# Side-chain choices in a minibinder for a tetratricopeptide repeat protein

The target was a tetratricopeptide repeat protein from Actinomycetota.

Target sequence: MSEAASAMSKAVELLRENKSPMALELACTLGEWWYSSKEYSKTIECMEECAREHLVDGNELGAANDFYLIGCAWRELKEYESAIETFVEARSYFKAAHEVIQVARCDQKLAHCYVELGNAEEALRYAQKSADVFATAHDQRRLTYASFELGRAQVLNGEVEEGLSTLERVLDVATESEPRDFEFIVAIEKRIAEILHTMGRSEEAVEIERRIASVAEILED

Starting binder sequence: MSDLTIEEIEEAMRRSGDDDAAEAFREVAENNRLDPEELSVLAVALLIWASNSEERQELRERL

All structures and changes in binding described here were predicted, not measured.

## The binder's helices and C-terminal end

The first mutant, E38K/L63E, was predicted to be detrimental to binding. It reversed a charge in binder helix 3 and made the terminal leucine acidic. Neither it nor the starting design had a reliable pose, so contacts could not explain the result.

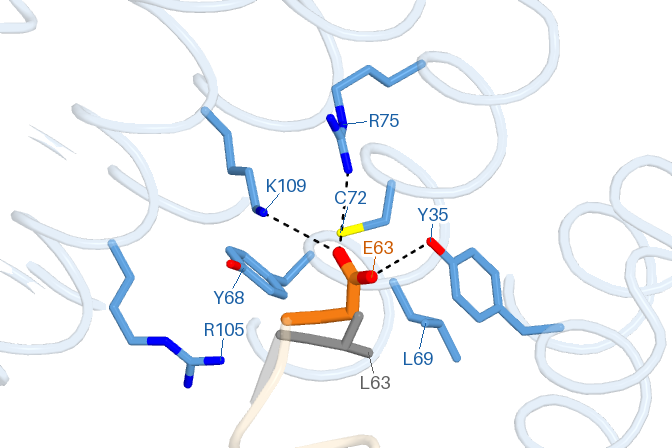
L63E near target Tyr35, Tyr68 and Lys109, with the old side chain gray, the new one orange and target residues blue. These views use one predicted model apiece and draw its polar contacts as dashes; only those that persist from model to model count as bonds in the text.

The R62L/L63M mutant was a worse predicted binder than the running best, still the starting design. It removed a positive charge from the end of helix 3 and made the last side chain more flexible, but its placement remained uncertain.

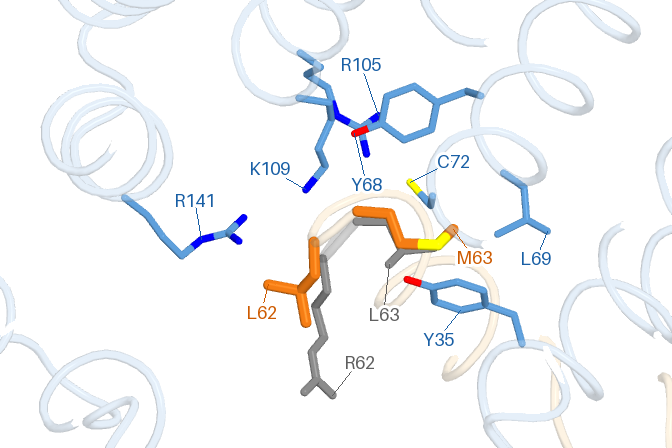
R62L/L63M with target Tyr35, Tyr68 and Arg141.

Computed affinity after E27R/L63M was reduced. This mutant paired the terminal methionine with a charge reversal in helix 2, and again gave no trustworthy pose to interpret.

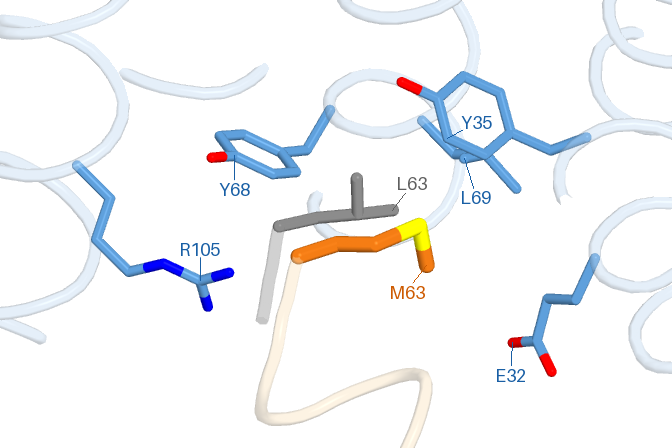
L63M with target Glu32, Tyr35 and Tyr68.

The modelled interface after A24R/R62Y was plausibly more stable, and a defined pose emerged. In binder helix 2, Arg24 lay against target Met22 and formed a salt bridge with Glu25, which alanine could not do. Binder Tyr62 only grazed target Arg141, Tyr145 and Asp181. The salt bridge may have helped, although neither mutation was tested alone. This mutant became the running best.

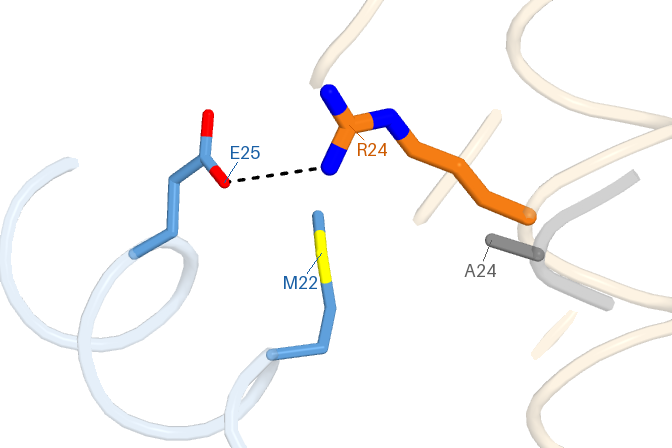
A24R with target Met22 and Glu25, the old binder overlaid on the new pose.

## The contact face of binder helix 3

I48M/E61Q sharply lowered predicted binding. Binder Ile48 had packed against target Ala4 and Met8, while binder Glu61 had made backbone hydrogen bonds to Arg141 and Arg142 and a salt bridge with Arg142. The mutant could no longer be placed reliably. Neutral glutamine cannot keep that salt bridge, but the more flexible methionine may also have contributed.

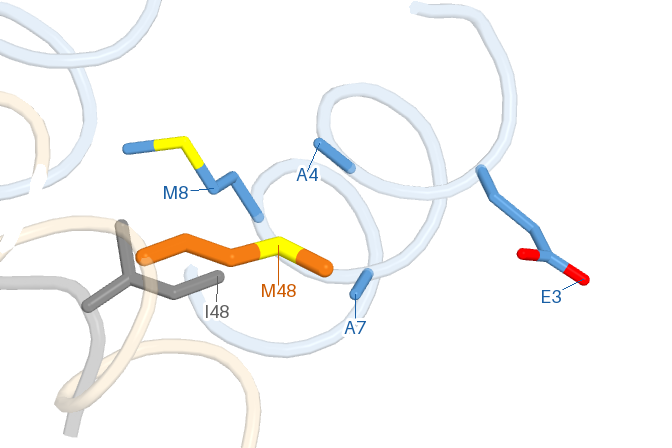
I48M with target Glu3, Ala4, Ala7 and Met8.

Applied to this binder, V41I/W49A was predicted to be beneficial and was carried forward. Binder Ile41 covered target Lys10 and Ala11, as valine had. Binder Trp49 had rested on target Met22, Glu25 and Leu26 and hydrogen-bonded to Glu25, whereas Ala49 merely brushed Thr29. Elsewhere, binder Val28 gained packing on target Met22, and binder Leu59 on Ser36. Losing the bulky ring, enlarging residue 41, or both may have let the binder settle differently.

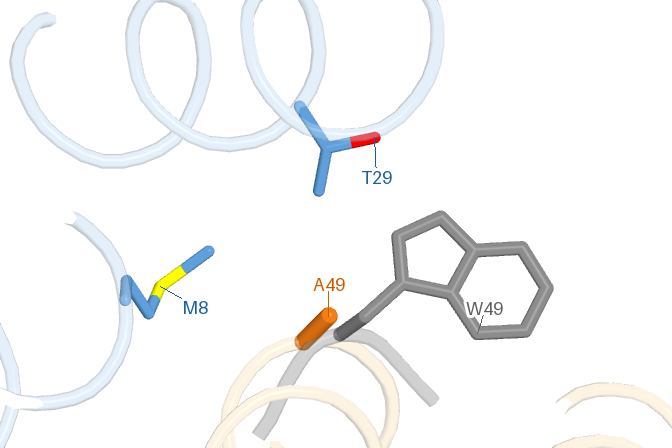
W49A with target Met8 and Thr29, the old binder overlaid on the new pose.

The R60E mutant was a far worse predicted binder than the running best. Binder Arg60 had packed against target Glu32, formed a salt bridge with it, and made a backbone hydrogen bond to Arg105. With glutamate there was no dependable pose. The likely reason was that an attraction to Glu32 had become a repulsion.

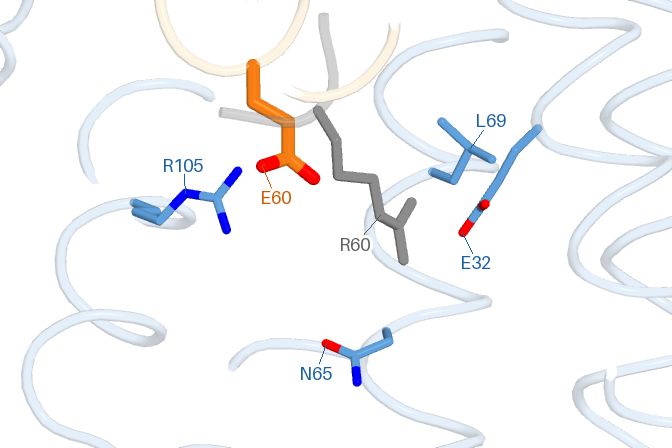
R60E with target Glu32, Asn65, Leu69 and Arg105.

Computed affinity after N52F was greatly improved. Binder Asn52 had scarcely reached target Trp33, but phenylalanine packed against Thr29, Glu32, Trp33 and Ser36. Binder Glu55 and Arg56 gained hydrogen bonds to target Ser36 and Thr29, respectively, while binder Leu59 lost its packing on Ser36 and Arg60 its packing on Glu32. The ring probably covered a surface that the small polar amide had left open. This single mutation joined the running best.

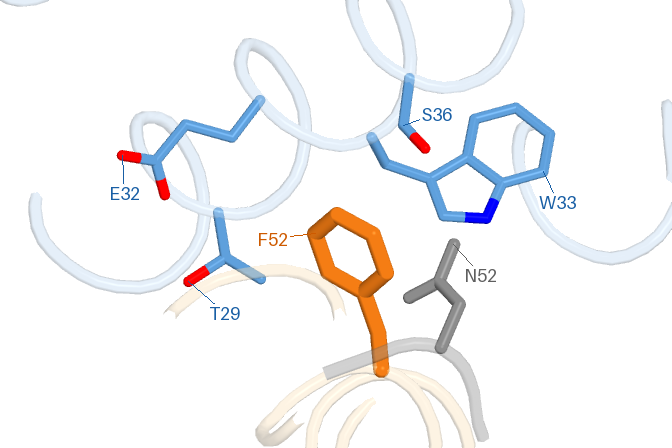
N52F with target Thr29, Glu32, Trp33 and Ser36.

The modelled interface after V28L/F52W was plausibly much less stable. In binder helix 2, Val28 had touched target Leu15 and Met22, but leucine kept only Met22. Binder Trp52 retained target Thr29, Glu32 and Trp33 but lost Ser36. Binder Glu55 also lost its hydrogen bond to Ser36, and binder Leu46 its packing on Met22. Both replacements were larger yet touched less, suggesting that at least one fitted poorly.

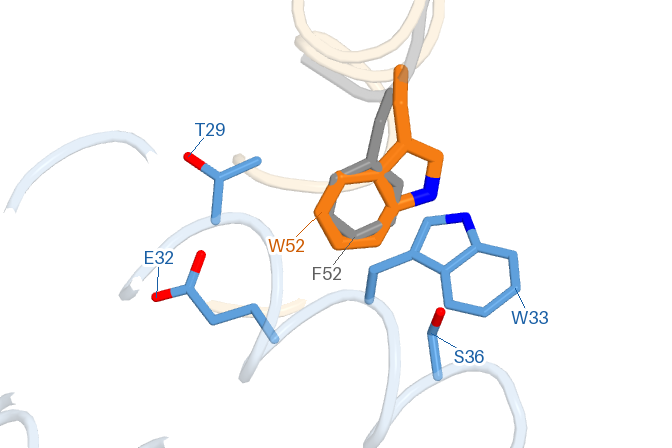
F52W with target Thr29, Glu32, Trp33 and Ser36.

## The target's first helix and the binder's tail

Here E38Y/A45K lowered predicted binding severely, leaving no reliable pose. In helix 3, binder Glu38 had packed on target Leu14, and binder Ala45 on Met8. A long, charged lysine was probably hard to accommodate where a methyl group had met a nonpolar surface, though the tyrosine could have shared responsibility.

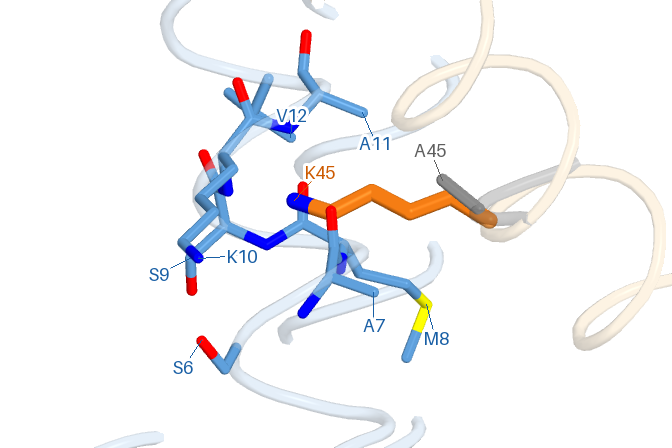
A45K with target Ala7, Met8 and Ala11, the mutant overlaid on the earlier design's pose.

I41N/L63R was predicted to be strongly detrimental. Binder Asn41 touched target Ala7 and Lys10, where isoleucine had covered Lys10 and Ala11. Binder Leu63 had packed on target Tyr35 and Cys72, with backbone hydrogen bonds to Tyr68 and Lys109. Arginine instead formed salt bridges with target Asp181 and Glu183, and the pose shifted.

Binder Glu37 gained a salt bridge with target Lys10, and binder Val44 and Tyr62 gained packing on Ala7 and Arg141, respectively. However, the hydrogen bonds from binder Glu55 and Arg56 disappeared, as did the packing of Leu59 on target Tyr35. The new charge pairs apparently could not compensate for the lost contacts.

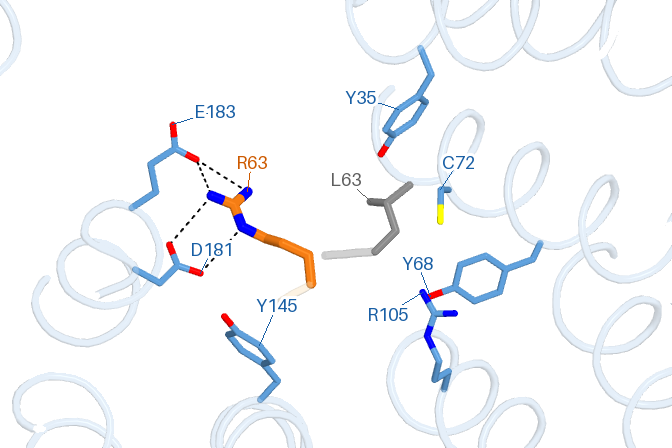
L63R with target Tyr35, Cys72, Asp181 and Glu183.

The L42F/L63M mutant was modelled as a much worse binder than the running best, with uncertain placement. Binder Leu42 had packed against target Leu15, and binder Leu63 against Tyr35 and Cys72. Both replacements were hydrophobic, so shape may have mattered at one or both sites.

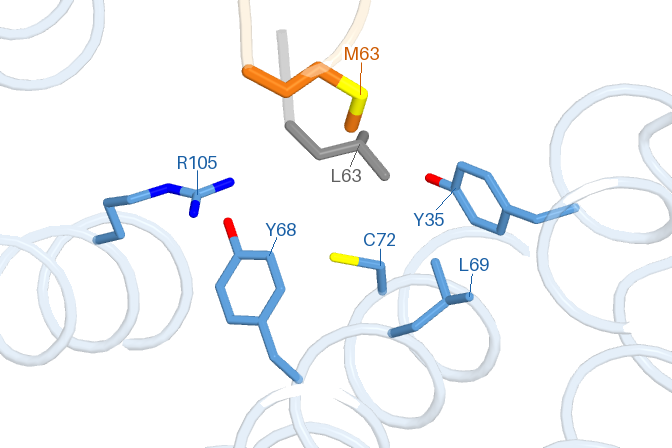
L63M with target Tyr35, Tyr68 and Cys72.

Predicted affinity after N32L/I48Y was improved, and both mutations were kept. In a binder loop, Leu32 touched target Asn18, as asparagine had. Binder Ile48 had packed on target Ala4 and Met8, whereas tyrosine lay across Glu3, Ala4 and Ala7 and hydrogen-bonded to Glu3. A ring with a polar tip plausibly suited small alanines beside an acid, though its effect was not isolated.

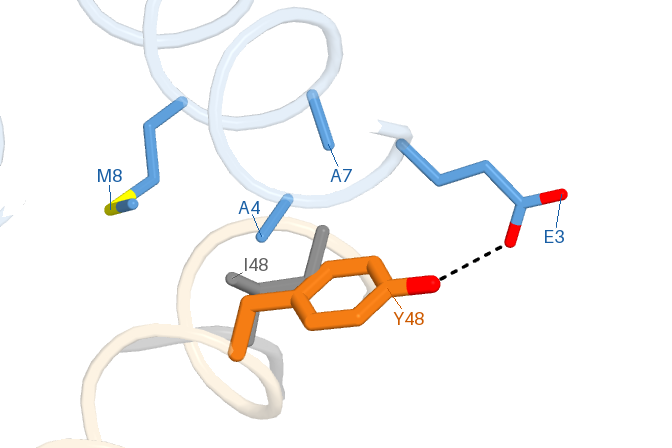
I48Y with target Glu3, Ala4, Ala7 and Met8.

## The middle of binder helix 3

The modelled interface after L47I was plausibly as stable as before. Neither side chain at binder position 47 made steady contact with the target, which probably explained the indifference. Leucine was retained.

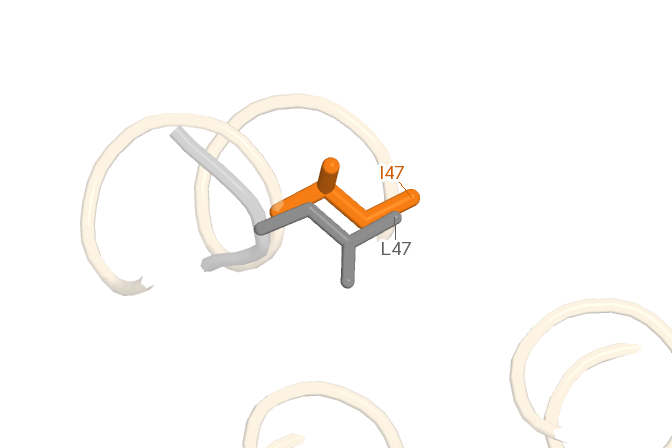
L47I, with no target residue close enough to be drawn.

Here A49Y/R56K kept predicted binding about steady and was not adopted. Binder Ala49 had only skimmed target Met8, Leu26 and Thr29. Tyrosine packed on Met22, Glu25, Leu26 and Thr29 and hydrogen-bonded to Glu25. Binder Lys56 kept arginine's hydrogen bond to target Thr29 and its packing on Glu32, but lost the Glu32 salt bridge and the packing on Thr29. Binder Leu46 also lost contact with target Met22. Gains and losses may have cancelled.

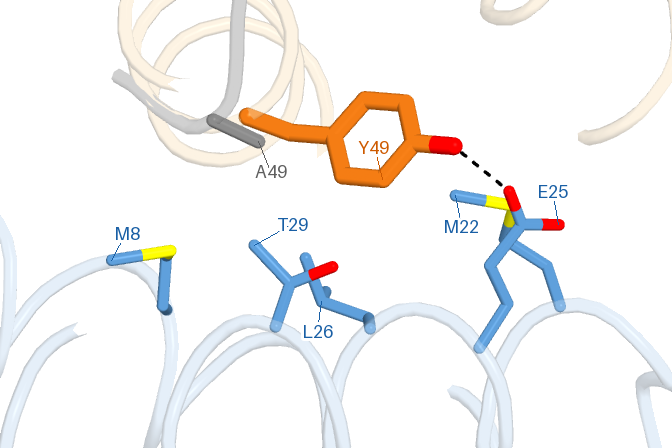
A49Y with target Met22, Glu25, Leu26 and Thr29.

## The whole interface

The best design overall carried A24R/N32L/V41I/I48Y/W49A/N52F/R62Y. It had a confidently modelled interface and was predicted to bind far better than the starting design.

Final binder sequence: MSDLTIEEIEEAMRRSGDDDAAERFREVAENLRLDPEELSILAVALLYAASFSEERQELREYL

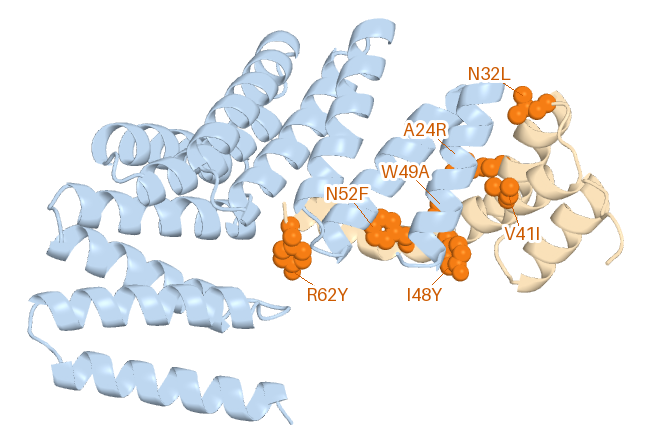
The final complex, with the target pale blue, the binder pale orange and side chains differing from the start as orange spheres.

The predictions favored binder helix 3 as the main contact surface. Single mutations gave the clearest evidence, supporting phenylalanine at 52 against target Thr29, Glu32, Trp33 and Ser36, and a positive rather than negative side chain at 60 beside Glu32.

Paired mutations gave more tentative support for nonpolar binder residues: Ile41 on target Lys10 and Ala11, Leu42 on Leu15, a small Ala45 on Met8, Val28 on Met22, and Leu63 on Tyr35 and Cys72. They also favored binder Tyr48 at target Glu3 and complementary charges, with binder Arg24 facing Glu25, Arg56 facing Glu32, and Glu61 facing Arg142. Position 47 tolerated isoleucine, and 49 could hold alanine or, alongside R56K, tyrosine.

The predictions argued most directly against an acid at binder position 60. With less certainty, they disfavored extra bulk at 28, 42 or 45, tryptophan at 52, a polar residue at 41, and replacement of the terminal leucine.